Editing an antibody Fv against a Stappiaceae DUF930 protein

The target, a DUF930 domain-containing protein from Stappiaceae, or possibly one domain of it: MRSNVDGVGHSRLQFCALEAMEQVGTYTQELRPDRLVPYALKTTVQNGLELYAPAGAVRSQGNWYELAYRCLLNEAGDRVMDFQFVLGPPVPENLWDDHGLAAVH

The starting Fv: VH: QVQLQQSGDDLVKPGASVKLSCKASGYTSTKQNMDWIKQRPGQGLEWIGRINNRYNGEYYNEIFKGKATLTVDISSSTAYIQLSSLSSEDSAVYFCARDDNTPFFSVYWGQGTSVTVSS VL: DIQMTQSPASLSASVGETVTITCRTSGDIYDLFAWYQQKQGKSPQLLVYNARYLADGVPSRFSGSGSVTQYTLKISSLQPEDFGNYYCQHEKLGLDTFGGGTKVEIK

The site is mostly strand, taking in V45, E50, Y52, A68 to L72 and V80 to V86, with helical E19, E22, Q23 and Y27 alongside. Antibody residues are always labelled heavy or light and numbered sequentially along each chain; unlabelled residues are the target's. None of these antibodies has been made or assayed, so all structures and binding effects are predictions. Each mutant is built on the incumbent, the best design so far, and judged against it.

Heavy Y59K with light L32D is predicted to impair binding. In the incumbent, heavy Y59 rests on L72 and light L32 on Y52. The mutant cannot be placed reliably, so its contacts are unknown, but putting charges against two hydrophobic side chains is a plausible cost.

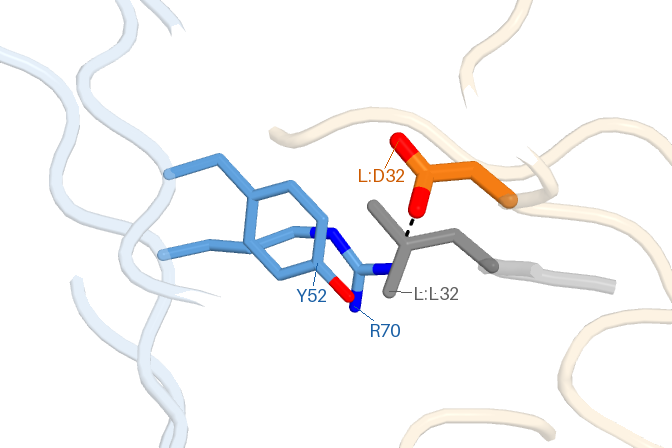
Light L32D beside target Y52 and R70, with the old side chain gray, the new one orange and target residues blue. The close-ups each come from a single predicted structure, whose polar contacts are dashed; the text goes by what most predictions agree on, which may be fewer bonds.

Heavy R50P with light Y30W also comes out behind in the prediction. Proline cannot replace the salt bridge from heavy R50 to D82, and tryptophan needs more room than light Y30 occupies against V45 and Y52. With no dependable pose, either could be responsible.

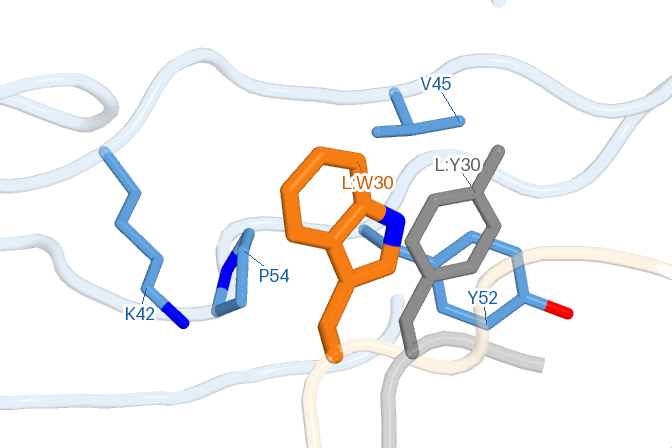
Light Y30W with target K42, V45, Y52 and P54.

Heavy Y55G and heavy D99L give a predicted loss. Heavy Y55, in CDR-H2, hydrogen-bonds to E19 and Q23 while lying against V80 through F83, and heavy D99 hydrogen-bonds to Q84. Glycine removes the ring, leucine removes the carboxylate, and the docking becomes uncertain.

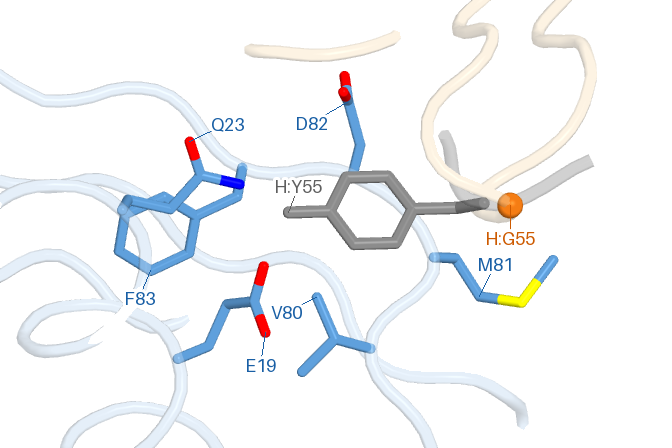
Heavy Y55G laid onto the earlier pose, with target E19, Q23 and V80 to F83.

With heavy Y55I and light Y30T, predicted binding is reduced. Isoleucine is hydrophobic but has no hydroxyl for E19 and Q23, and threonine offers less surface to V45 and Y52. These are chemical inferences, since no convincing complex emerges.

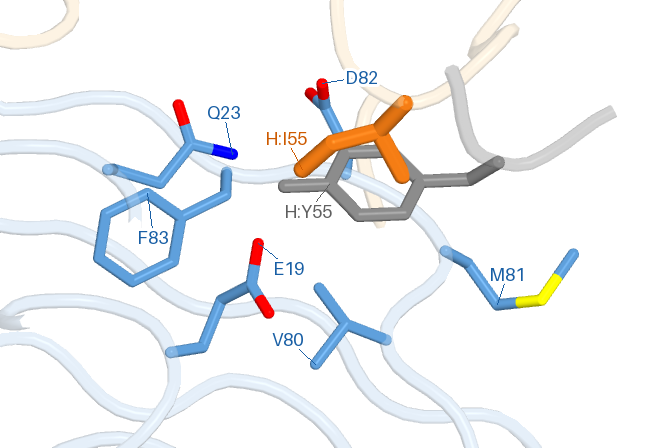
Heavy Y55I with target E19, Q23 and V80 to F83.

Heavy R50K with light Y30F scores below the incumbent in predicted binding. Lysine keeps the charge that paired with D82, and phenylalanine keeps the ring that met V45 and Y52. Even so, the pose is unresolved, and the contacts offer no explanation.

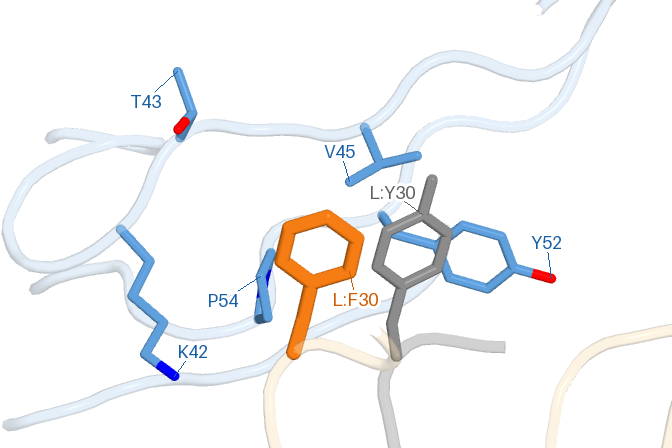
Light Y30F with target K42, T43, V45, Y52 and P54.

Light L32Q and light K92S together are predicted to impair binding. The first puts an amide where leucine touched Y52; the second shortens a lysine that only grazed N47 and E50. The model settles on no orientation, leaving the cause open.

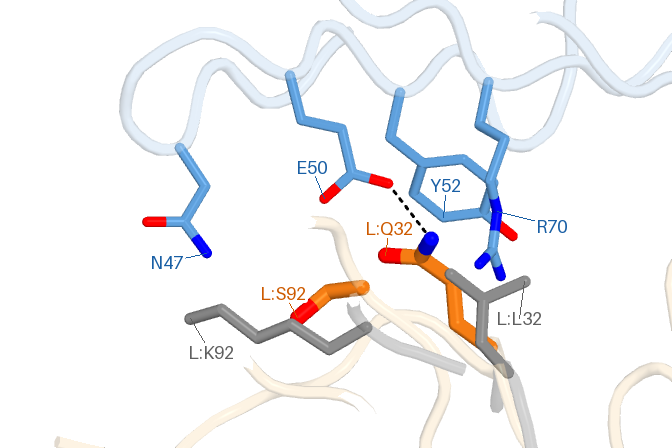
Light L32Q and light K92S with target N47, E50, Y52 and R70.

Heavy F104E with light L93N is a predicted loss. Heavy F104, in CDR-H3, nestles among Y52, Y69, R70 and Q84 to V86, while light L93 covers L72. The mutant has no trustworthy placement, perhaps because both edits replace hydrophobic surface with groups that prefer water.

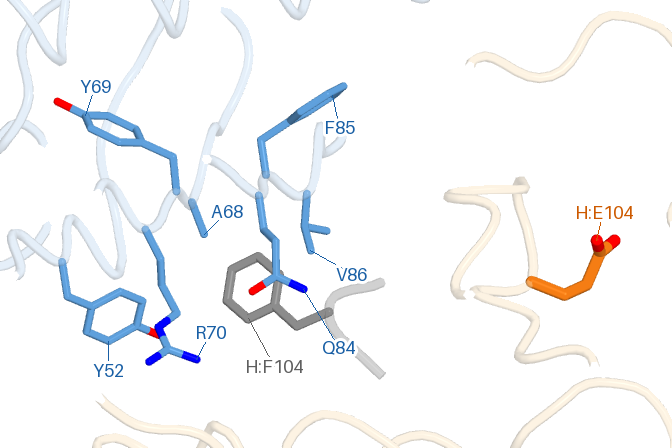
Heavy F104E laid onto the earlier pose, with target Y52, A68 to R70 and Q84 to V86.

Heavy T102L with light Y30I falls behind in the prediction. Heavy T102 sat against F85, and light Y30 against V45 and Y52. Aliphatic replacements could suit such neighbours, but they yield no reliable complex. The starting design remains the incumbent.

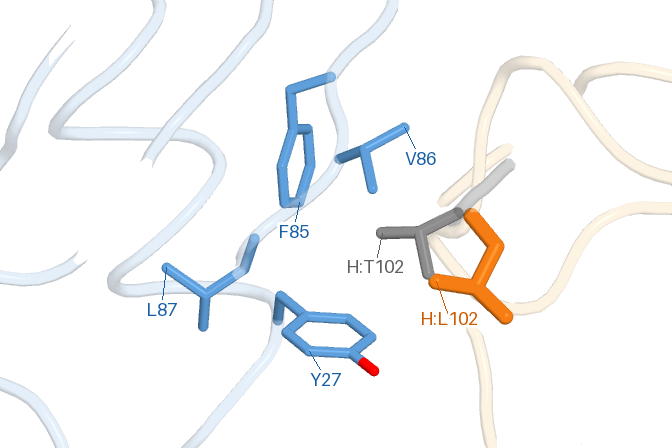
Heavy T102L with target Y27 and F85 to L87.

Heavy P103T with light K92S brings a large predicted gain. Light S92 hydrogen-bonds to E50, which the lysine only brushed, while heavy 103 skims V86 as before. Elsewhere, heavy N101 gains a hydrogen bond to the F85 backbone and light L93 reaches C71. Removing the proline may let CDR-H3 settle better; the serine lost when paired with light L32Q, so it cannot simply take the credit. Both edits are carried forward.

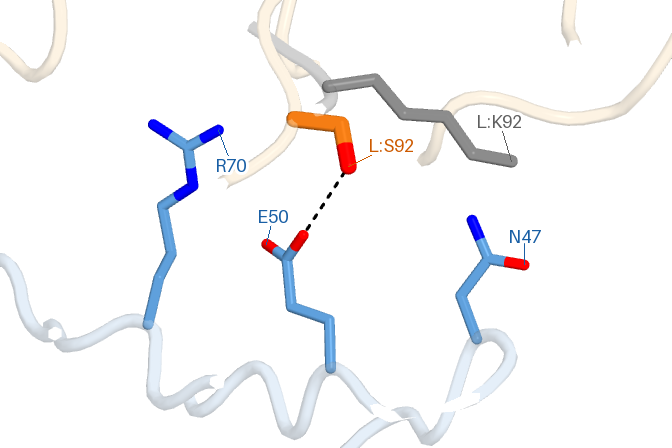
Light K92S with target N47, E50 and R70.

Heavy T102D with light Y30F leaves predicted binding essentially unchanged. Heavy 102 is now marginal, just reaching V86 in either form, and phenylalanine covers V45 and Y52 as tyrosine did, although heavy Y59 loses its packing against D82. The light Y30 hydroxyl looks dispensable here. The incumbent stays.

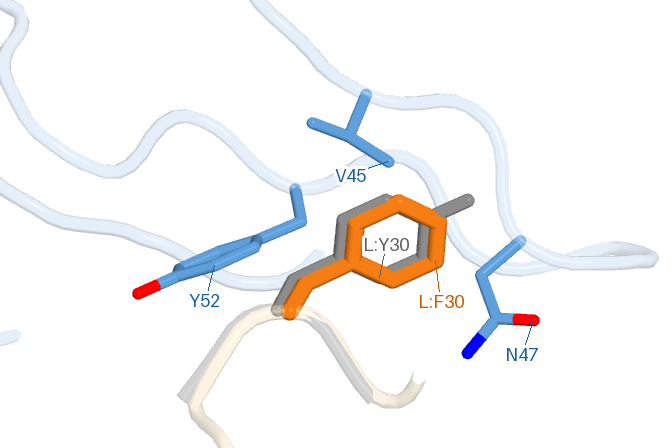
Light Y30F with target V45, N47 and Y52.

Heavy N33D with heavy Y59V is predicted to impair binding. Heavy Y59 lay against L72 and D82 and hydrogen-bonded to the M81 backbone; valine hardly reaches, and heavy 33 loses its faint contact with Q84. Heavy R50 gains a salt bridge to D82 but approaches the like-charged R70. Light E91 and light S92 lose their hydrogen bonds to R70 and E50, the serine turning to N47, so the disturbance spans both chains.

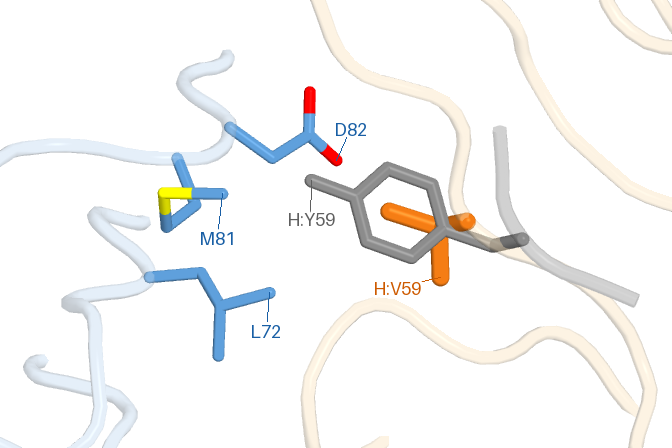
Heavy Y59V with target L72, M81 and D82.

Heavy T30Q with heavy F104Y produces a large predicted loss. Locally both look useful: glutamine makes fuller contact with T26, and tyrosine keeps the ring's neighbours while hydrogen-bonding to the Y69 backbone. But the pose shifts, breaking the bonds from heavy D99 to Q84 and from light S92 to E50. The pocket may lack room for the hydroxyl, though the glutamine could also move the antibody.

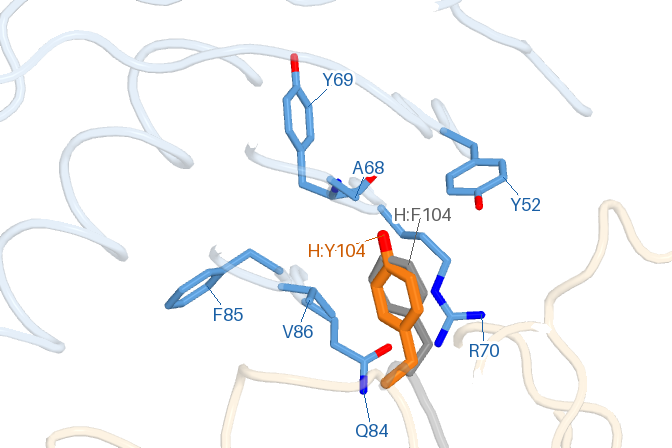
Heavy F104Y with target Y52, A68 to R70 and Q84 to V86.

Heavy T102K with light E91D comes out ahead in the prediction. Light 91, in CDR-L3, keeps its salt bridge and backbone hydrogen bond to R70 with less packing, and heavy 102 still only skims V86. A shorter acid may hold the arginine with less flexibility to give up, but the contacts do not really explain the gain. This becomes the incumbent.

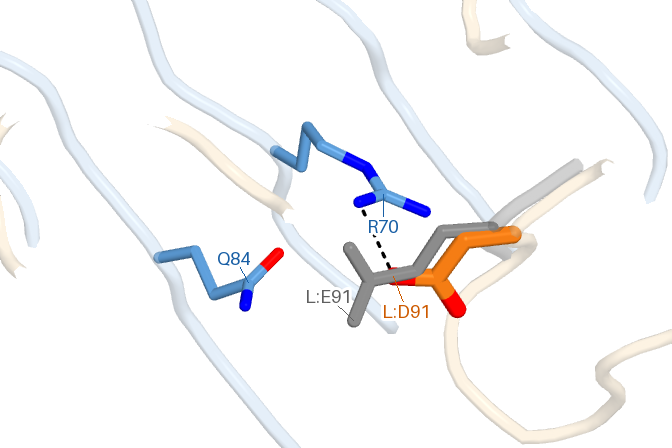
Light E91D with target R70 and Q84.

For heavy Y55N with heavy N101D, predicted binding is sharply reduced. Asparagine probably cannot span from E19 and Q23 to the strand as tyrosine did. Heavy N101 touched Y27 and bonded to the F85 backbone, and aspartate lacks its amide donor. No credible pose remains to distinguish the two effects.

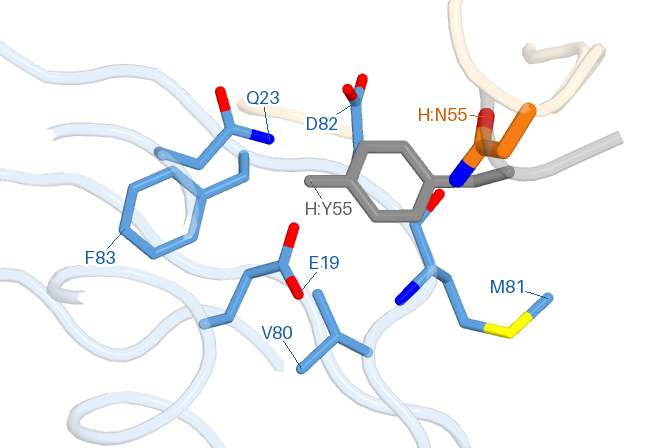
Heavy Y55N laid onto the earlier pose, with target E19, Q23 and V80 to F83.

Heavy D99W with heavy F104N scores far below the incumbent in predicted binding. Asparagine keeps the backbone hydrogen bond to Q84 and bonds to the F85 backbone, but gives up the ring's contacts with Y52, A68 to R70 and V86. Tryptophan only grazes D82 and Q84, and heavy N101 lets go of Y27 and F85. A hydrogen bond seems poor compensation for an emptied pocket.

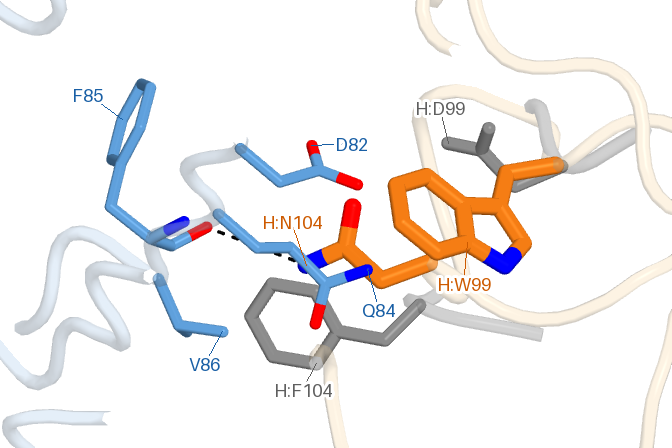
Heavy F104N and heavy D99W, with the old binder laid onto the new pose, beside target D82 and Q84 to V86.

Heavy G57N with light L32Q is predicted to improve binding. Glycine made no lasting contact, whereas asparagine lies against M81 and hydrogen-bonds to its backbone. Light Q32 gives up leucine's contact with R70, stays on Y52 and takes over the E50 hydrogen bond from light S92, while light L93 gains F83. The same glutamine featured in a loss on the starting design, so its value may depend on context, or the asparagine may supply the gain. Both are kept.

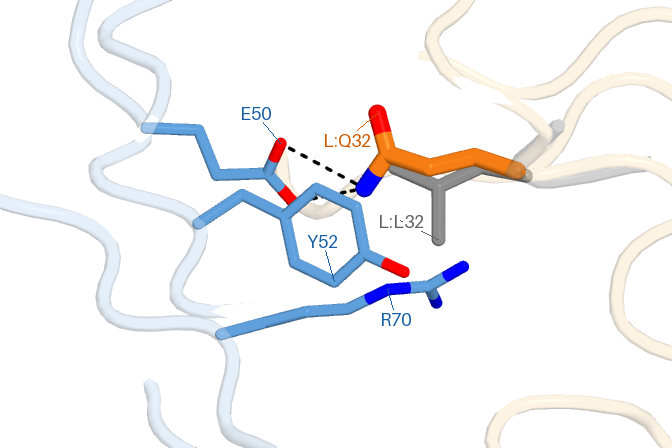
Light L32Q with target E50, Y52 and R70.

That mutant is the best overall, with a confidently modelled interface and predicted binding far above the start. It carries heavy G57N, T102K and P103T, and light L32Q, E91D and K92S.

Its sequence: VH: QVQLQQSGDDLVKPGASVKLSCKASGYTSTKQNMDWIKQRPGQGLEWIGRINNRYNNEYYNEIFKGKATLTVDISSSTAYIQLSSLSSEDSAVYFCARDDNKTFFSVYWGQGTSVTVSS VL: DIQMTQSPASLSASVGETVTITCRTSGDIYDQFAWYQQKQGKSPQLLVYNARYLADGVPSRFSGSGSVTQYTLKISSLQPEDFGNYYCQHDSLGLDTFGGGTKVEIK

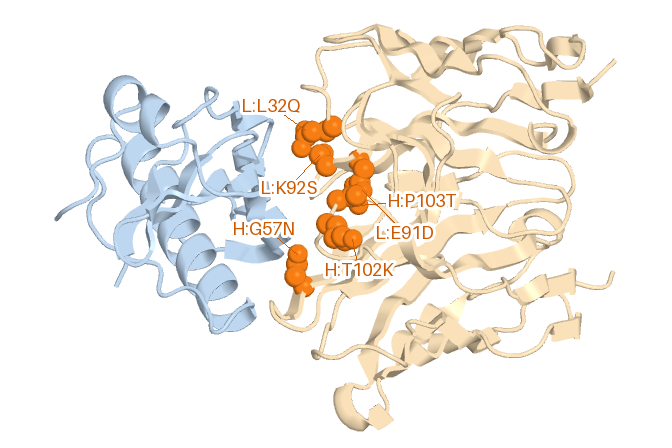
The whole final complex, target pale blue and binder pale orange, with side chains that differ from the start as orange spheres.

The predictions favor two aromatic anchors: phenylalanine at heavy 104, among Y52, A68 to R70 and Q84 to V86, and tyrosine at heavy 55, linking E19 and Q23 to the V80 to F83 strand. Around the tyrosine, they favor heavy R54 pairing with E19, heavy N52 and heavy Y59 bonding to D82, and heavy N57 meeting the M81 backbone. On the light chain, they favor a ring at light 30 over V45 and Y52, a short acid at light 91 for R70, leucine at light 93 across R70 to L72, and a neutral donor for E50 from light 32 or 92. Heavy 102 appears tolerant of either charge, and threonine at heavy 103 accompanies the biggest step forward.

Because the edits came in pairs, these assignments remain inferences. The predictions argue against replacing either anchor, even heavy F104 with tyrosine, against shrinking heavy Y59, and against adding a local hydrogen bond at the expense of the surrounding fit.